# Editing a nanobody against a Thauera head-tail connector protein

Target, the head-tail connector protein from Thauera: MSPSLTDLKAFLRVTHDDDDALLTRLMGSALREALAWMDDARLPAVPGPAVEVDLPEDVVQGAFLLVQADYDGDPAKREGYRKAACSLLRPYSKVL

Starting nanobody, numbered sequentially along the chain: QVQLVESGGGSVQPGESLRLSCQASGRTLQVAYMAWYRQAPGKQRELVARITSSGGTRYGDSAWGRFTISRDNTRNTVYLQMTSLNVEDTAVYYCNGLYVEDDEYFTVYQYWGRGTQVTVSS

Here is the predicted structure of the unmutated complex.
Amino acid sequence: MSPSLTDLKAFLRVTHDDDDALLTRLMGSALREALAWMDDARLPAVPGPAVEVDLPEDVVQGAFLLVQADYDGDPAKREGYRKAACSLLRPYSKVL
Amino acid sequence: QVQLVESGGGSVQPGESLRLSCQASGRTLQVAYMAWYRQAPGKQRELVARITSSGGTRYGDSAWGRFTISRDNTRNTVYLQMTSLNVEDTAVYYCNGLYVEDDEYFTVYQYWGRGTQVTVSS
């Protein structure tokens, strides 16, 4: 499943469009960080044309929490959001 | 579309070195990571090394201590420096990349190269 900006805004409870450019940048960065947790065992292993990756919902949720950590702006909450994201992402990594 | 093209394979003797290159071309997407895999005849494809967009690296068990992955962001190229090669390293080496579109849909794509043959024989 591919997350959308609309899905991210719903998770964050953002109802305006003023931050769409910022949220797009944060989500791209968060998703790249989340994907670095995933080992190749969860991905197709054959050579071939481009394959769209169907992301597990937990990986998408983990990326959303990473965005929330940076978007919220409260340093005291940031570590908590990041820990929650890592908990969702850890099962996708062979390096536990 | 992104295309990954491997080069640098060939035949060498045990103990020698090779450097593989993987160049990404075509439409540029934001990379999450790039990796080298290998597959010997009759065996499963295995991770050799991977490098993330932030420079973090991970190595498969067979590559530890002998191979180094690196990335040249200005050329969209990933390298695999292989040293102390032995017969068990004989395989087709494949480049892999995981890319994210930075638009409102954040589509994730996986790309594979066609592979480059490495043969180690005395």

All structures and effects on binding here come from a computer model's assessment of the interface, not from measurement.

## Arg58→Ile

Q: Binder Arg58, in CDR2, rests against target Val95. What does isoleucine do here?

A: The variant is predicted to bind more tightly and becomes the best design so far. Ile58 meets target Trp37 and Lys94, while binder Tyr33, Leu47 and Thr52 gain contacts nearby. A compact hydrophobic side chain probably suits the tryptophan ring and the lysine's carbon chain.

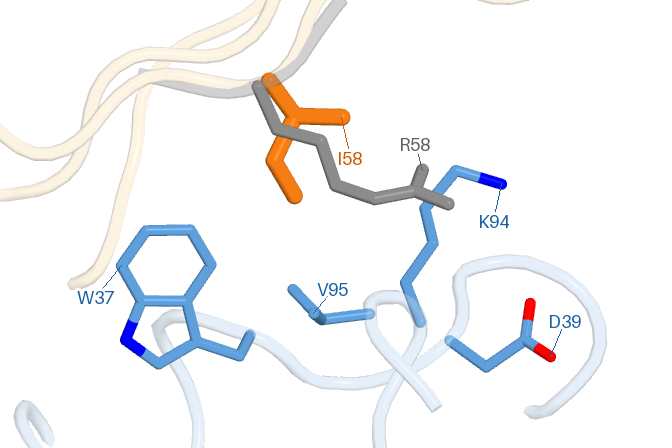
Arg58→Ile, with the old side chain gray, the new one orange, and target Trp37, Asp39, Lys94 and Val95 blue. The close-ups each come from a single predicted structure, whose polar contacts are dashed; the text goes by what most predictions agree on, which may be fewer bonds.

## Tyr109→Phe

Q: In CDR3, binder Tyr109 lies against target Glu52. What happens when it becomes phenylalanine?

A: Predicted binding is about the same, and the edit is not kept. The ring still touches target Glu52, suggesting that the hydroxyl adds little.

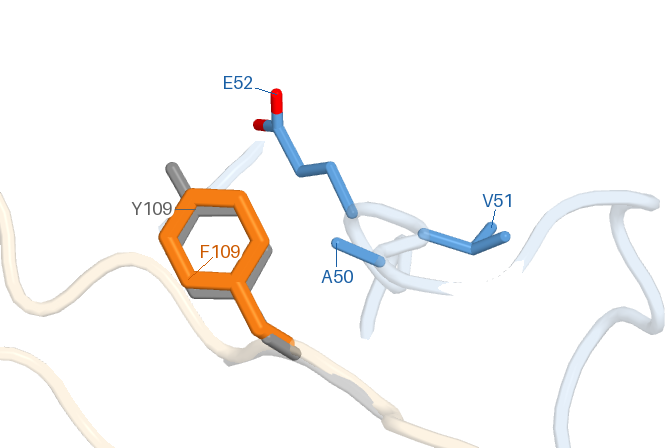
Tyr109→Phe beside target Ala50, Val51 and Glu52.

## Val31→Pro and Gln110→Ser

Q: Binder Val31, in CDR1, grazes target Arg32. Binder Gln110, in CDR3, hydrogen-bonds to the backbones of target Pro44 and Val51. How do proline at 31 and serine at 110 fare?

A: Together they are predicted to improve binding, and both are carried forward. Pro31 remains at the margin, while Ser110 keeps only the backbone bond to target Val51. Proline may steady CDR1, or serine may fit the target loop more easily, but neither edit is tested alone.

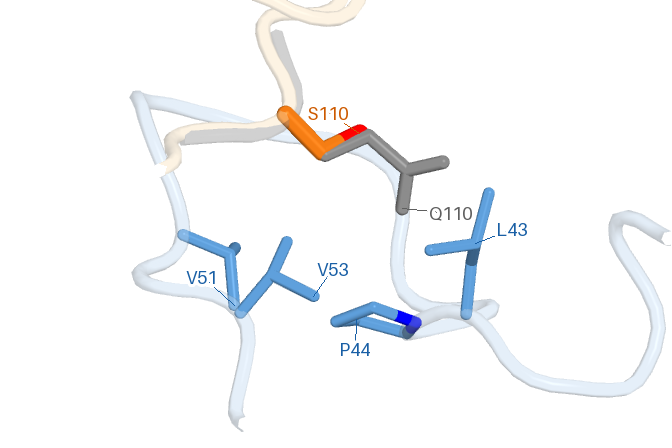
Gln110→Ser with target Leu43, Pro44, Val51 and Val53.

## Phe106→Glu and Tyr109→Ile

Q: Binder Phe106 nestles among target Pro3, Ser4, Leu5, Thr24, Met27 and Leu31, and its CDR3 neighbour Tyr109 touches target Glu52. What follows from glutamate at 106 and isoleucine at 109?

A: This variant is predicted to bind more weakly and is dropped. Glu106 retains only target Met27 and Leu31, and Ile109 shifts to target Ala50. Replacing a ring with a charge in a largely nonpolar pocket is the likely cost, though Ile109 may contribute.

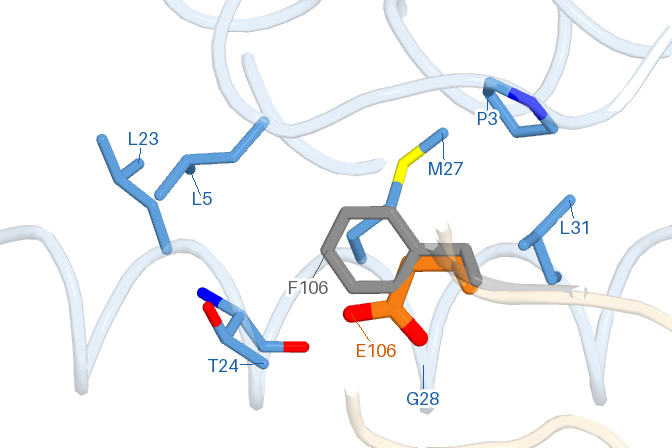
Phe106→Glu among target Pro3, Leu5, Thr24, Met27 and Leu31.

## Thr52→Ser and Leu98→Val

Q: Binder Thr52, in CDR2, touches target Ala36 and Trp37, while binder Leu98, in CDR3, touches target Leu35 and Leu43. What if both shrink, to serine and valine?

A: The pair is predicted to impair binding, so neither edit stays. Ser52 only brushes target Ala36, Val98 loses target Leu43, and binder Ile58 parts from target Trp37. Looser hydrophobic packing is a plausible cause.

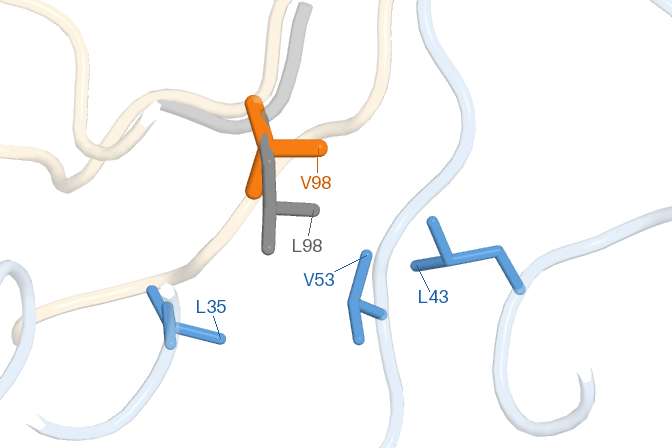
Leu98→Val with target Leu35, Leu43 and Val53.

## Tyr109→Ser

Q: Binder Tyr109 sets its CDR3 ring against target Glu52. How does a small serine compare?

A: Binding is predicted to be essentially unchanged, and tyrosine stays. Ser109 makes only glancing contact with target Val51, Glu52 and Val53, so the ring appears dispensable.

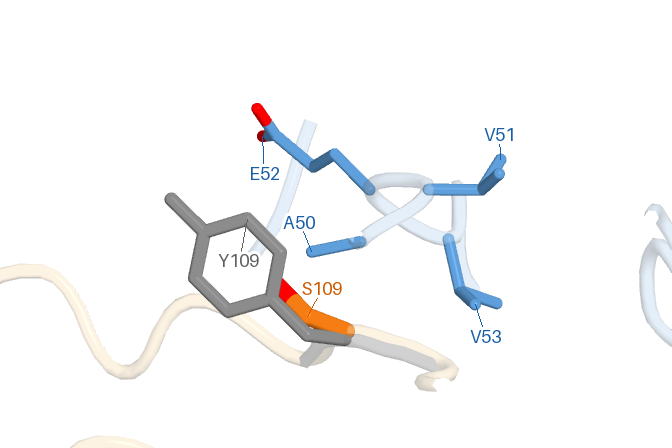
Tyr109→Ser beside target Ala50, Val51, Glu52 and Val53.

## Leu98→Val and Ser110→Glu

Q: In CDR3, binder Leu98 contacts target Leu35 and Leu43, and binder Ser110 shares a backbone hydrogen bond with target Val51. What do valine at 98 and glutamate at 110 do?

A: They are predicted to impair binding and are discarded. Glu110 keeps the bond and reaches target Leu43, but Val98 hardly meets either leucine. Both variants containing Val98 fare worse, which suggests that leucine's reach matters, although each carries a second edit.

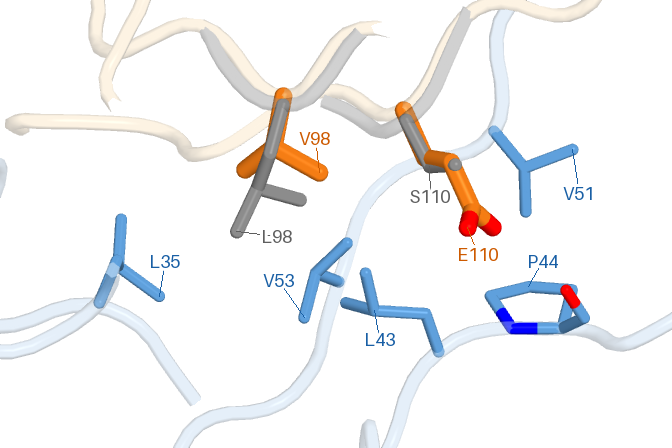
Ser110→Glu and Leu98→Val with target Leu35, Leu43, Pro44, Val51 and Val53.

## Val100→His and Asp103→Thr

Q: Binder Val100 sits against target Leu31 and Arg32, while binder Asp103, also in CDR3, skims target Thr24. What comes of histidine at 100 and threonine at 103?

A: The variant is predicted to bind more weakly than the best design so far and is set aside. His100 adds contact with target Gly28 and a hydrogen bond to target Arg32, while Thr103 has no lasting partner. Binder Asp102 loses its salt bridge to that arginine. A larger, polar ring may suit this helix less well than valine, but the edits are not separated.

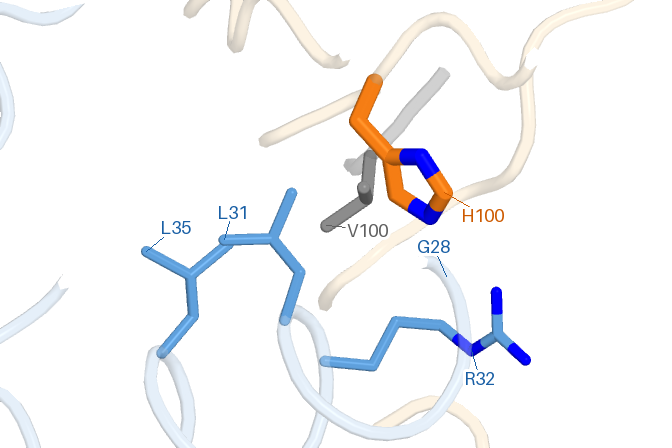
Val100→His with target Gly28, Leu31, Arg32 and Leu35.

## Arg50→Ile

Q: Binder Arg50, in CDR2, hydrogen-bonds to the backbone of target Ala36 and Met38. What is the effect of isoleucine?

A: It is predicted to impair binding severely, so arginine stays. Ile50 touches target Lys94 but makes neither bond. Arginine probably supplies donors to carbonyls exposed at the end of the target helix, which a hydrocarbon side chain cannot do.

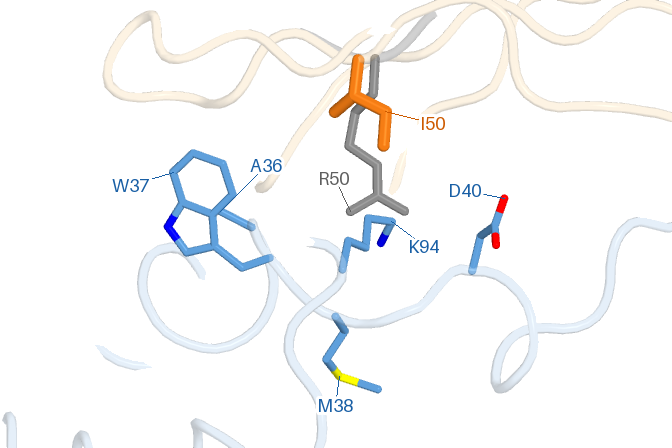
Arg50→Ile with target Ala36, Trp37, Met38, Asp40 and Lys94.

## Val108→Trp

Q: In CDR3, binder Val108 fits against target Leu35, Val53 and Leu55 and pairs its backbone with that of target Val53. How does tryptophan fare?

A: The variant is predicted to bind far more weakly and is rejected. Trp108 lies against target Leu43, Pro44 and Val53, giving up the original leucines and the backbone bond. The ring seems too large for the hollow and may push the paired backbones apart.

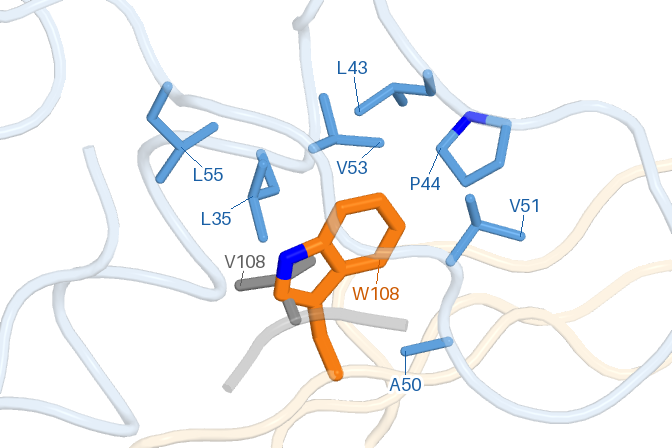
Val108→Trp among target Leu35, Leu43, Pro44, Val53 and Leu55.

## Tyr99→Trp

Q: Binder Tyr99, in CDR3, has no persistent contact with the target. What happens with tryptophan in its place?

A: The edit is predicted to impair binding greatly and is not kept. Trp99 also stays clear of the target, but CDR1 contacts change: binder Gln30 and Ala32 lose their packing on the target helix, while binder Tyr33 engages target Arg32. The bigger ring may act indirectly by displacing that loop.

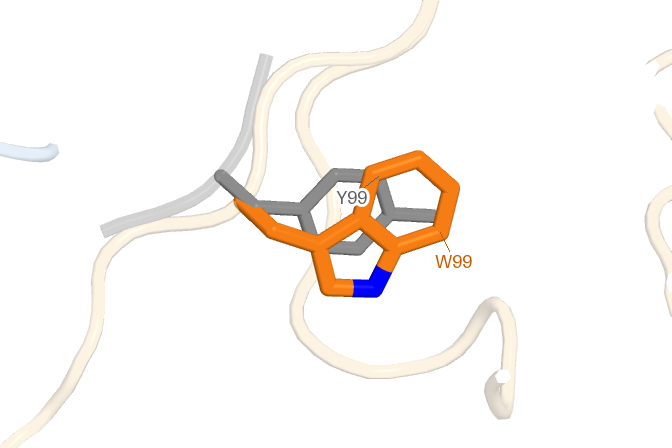
Tyr99→Trp, with no target residue near enough to be drawn.

## Asp103→Leu

Q: Binder Asp103, in CDR3, only just reaches target Thr24. What does leucine change?

A: Predicted binding holds about level, and aspartate stays. Leu103 finds no stable partner. Elsewhere, binder Asp102 loses its salt bridge and binder Glu104 its backbone bond to target Leu5, while binder Tyr105 gains target Ser2 and Ser4. Such losses and gains may roughly cancel.

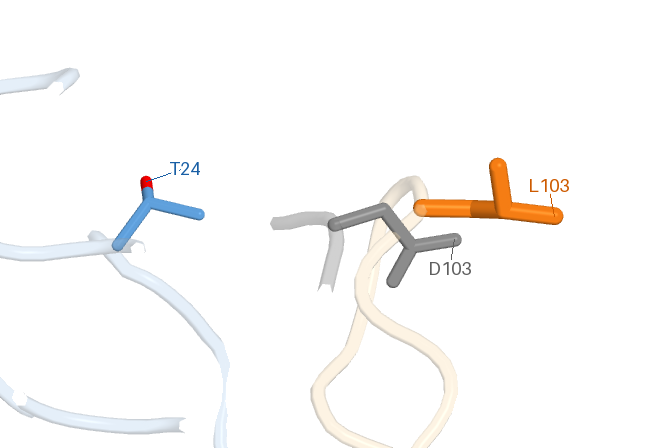
Asp103→Leu near target Thr24.

## Gln30→Thr and Ser110→Pro

Q: Binder Gln30, in CDR1, leans on target Arg32, and binder Ser110, in CDR3, bonds to the backbone of target Val51. How do threonine at 30 and proline at 110 compare?

A: The variant is predicted to bind about as tightly, leaving the best design so far unchanged. Thr30 adds a hydrogen bond from its backbone to target Arg32. Pro110, which lacks an amide hydrogen, loses its bond but touches target Pro44 and Val53. The new contacts may offset that loss.

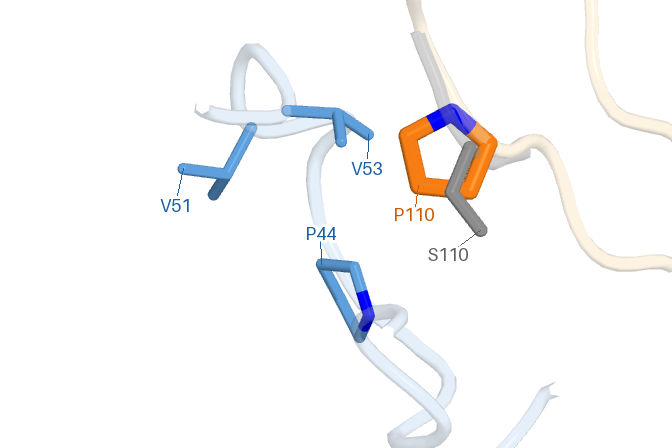
Ser110→Pro with target Pro44, Val51 and Val53.

## Thr52→Gly and Asp102→Tyr

Q: Binder Thr52, in CDR2, contacts target Ala36 and Trp37, and binder Asp102, in CDR3, forms a salt bridge with target Arg32. What follows from glycine at 52 and tyrosine at 102?

A: The pair is predicted to improve binding, and this variant becomes the best design so far. Gly52 scarcely reaches target Ala36, and Tyr102 settles against target Thr24. Binder Gln30 now hydrogen-bonds to target Arg32, and binder Tyr105 meets target Ser2 and Ser4. These gains may outweigh losing the salt bridge and binder Glu104's backbone bond, though neither edit can be credited alone.

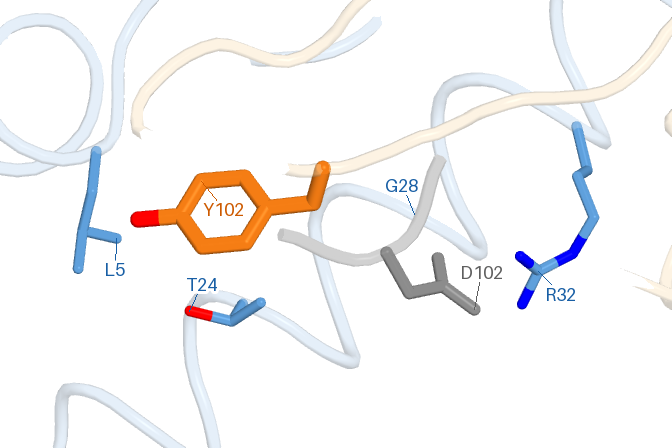
Asp102→Tyr with target Leu5, Thr24, Gly28 and Arg32.

## Tyr33→Asn

Q: In CDR1, binder Tyr33 spans target Ala36 and Leu43. What does asparagine do there?

A: This variant is predicted to bind much more weakly and is dropped. Asn33 keeps target Ala36 and bonds to the backbone of target Arg32, but misses target Leu43. Binder Gln30 and Ala32 also let go of the arginine. The ring probably both covers nonpolar surface and positions CDR1.

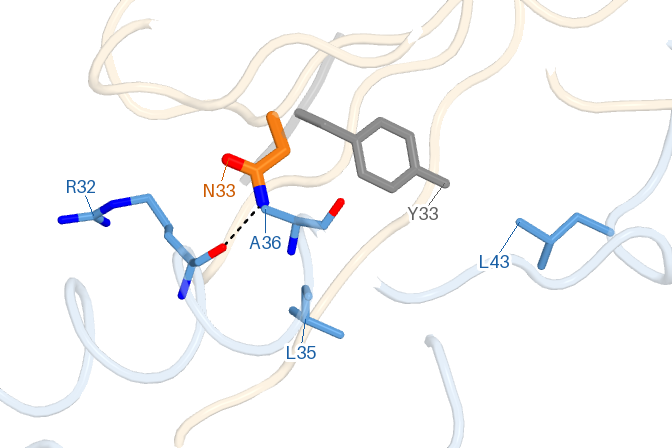
Tyr33→Asn with target Arg32, Leu35, Ala36 and Leu43.

## Gln30→Tyr and Val100→Tyr

Q: Binder Gln30, in CDR1, hydrogen-bonds to target Arg32, and binder Val100, in CDR3, touches target Leu31 and Arg32. What if both become tyrosine?

A: The edits are predicted to impair binding sharply, and neither is kept. Tyr30 touches the arginine without the bond, and Tyr100 adds target Gly28. Farther away, binder Tyr33 loses target Ala36, and binder Ile58 loses target Trp37 and Lys94. Extra bulk at either site may tilt the binder off the helix.

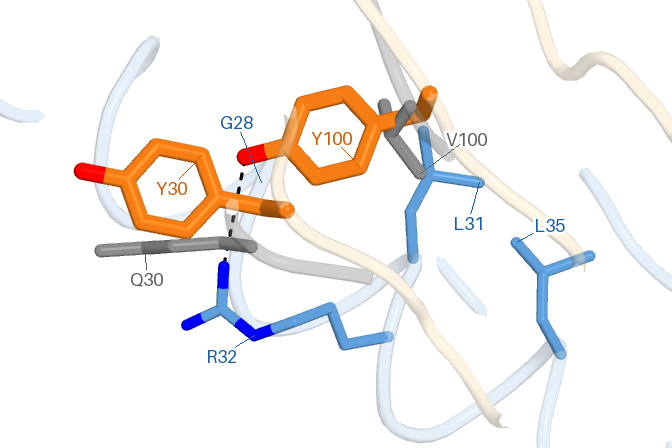
Val100→Tyr and Gln30→Tyr with target Gly28, Leu31, Arg32 and Leu35.

## Ala32→Asp

Q: Binder Ala32, in CDR1, lies against target Arg32 and Leu35. How does aspartate fare?

A: The variant is predicted to bind far more weakly, so alanine stays. Asp32 forms a salt bridge with target Arg32 but loses target Leu35. Binder Gln30 leaves the arginine, and binder Tyr33 leaves target Leu43. Fitting a charge into this close, partly nonpolar spot likely costs more than the bridge returns.

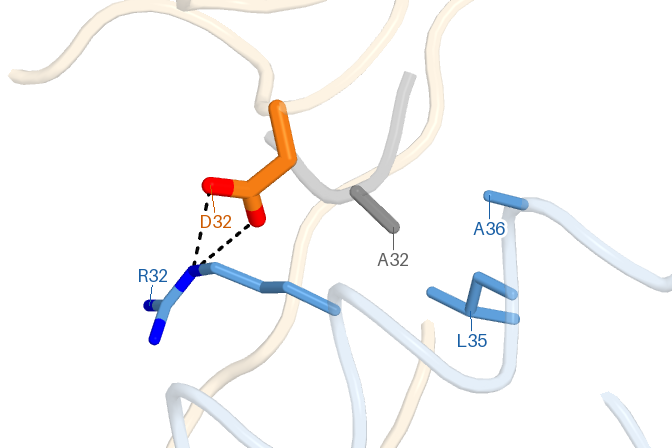
Ala32→Asp with target Arg32, Leu35 and Ala36.

## Gly56→Leu and Tyr105→Ser

Q: Binder Gly56, in CDR2, brushes target Trp37, and binder Tyr105, in CDR3, contacts target Ser2 and Ser4. What comes of leucine at 56 and serine at 105?

A: Together they are predicted to impair binding and are left out. Leu56 makes no lasting target contact, and Ser105 still touches both serines. The contacts do not explain this result.

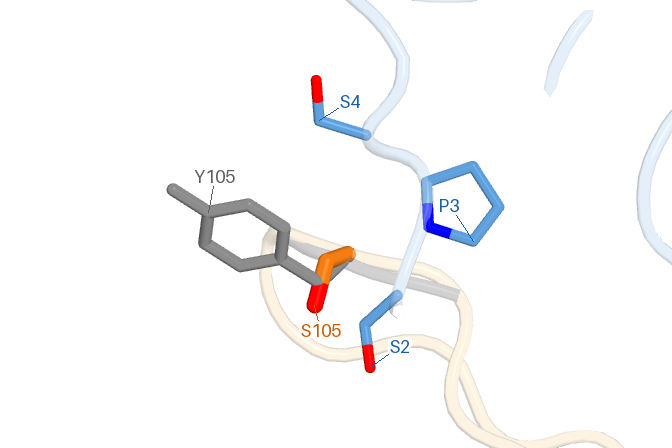
Tyr105→Ser beside target Ser2, Pro3 and Ser4.

## Val31→Pro, Thr52→Gly, Arg58→Ile, Asp102→Tyr and Gln110→Ser together

The best design overall carries these five edits and is predicted to bind far more tightly than the starting nanobody, with a confidently modelled interface.

Final sequence: QVQLVESGGGSVQPGESLRLSCQASGRTLQPAYMAWYRQAPGKQRELVARIGSSGGTIYGDSAWGRFTISRDNTRNTVYLQMTSLNVEDTAVYYCNGLYVEYDEYFTVYSYWGRGTQVTVSS

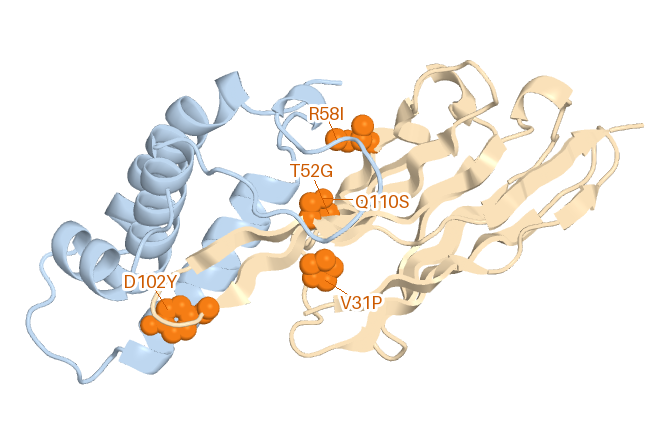
The final complex, with the target pale blue, the binder pale orange and the side chains that differ from the start as orange spheres.

## What this target wants from a binder

The predictions favor closely fitted hydrophobic side chains against the target helix that carries Met27, Leu31 and Leu35, and against the loops beside it. On the binder, that means aromatic rings at 33 and 106, alanine at 32, valines at 100 and 108, and probably leucine at 98. The evidence for 98, 100 and 106 comes from paired edits. Isoleucine at 58 is favored over arginine beside target Trp37 and Lys94.

Among polar contacts, the predictions favor binder Arg50 bonding to the backbone of target Ala36 and Met38, and binder Val108 pairing with target Val53. The binder's unedited framework also takes part, with Tyr37 bonding to target Asp40, and Arg45 and Trp112 meeting the target loop around Pro47.

Binder positions 103 and 109 appear tolerant, and 110 accepts serine or proline in the pairs tried. The predictions disfavor extra bulk at 99, 108 and probably 100, negative charge at 32 and probably 106, and the loss of binder Arg50 or Tyr33. A new hydrogen bond or salt bridge to target Arg32 is not expected to help if it disturbs the surrounding fit.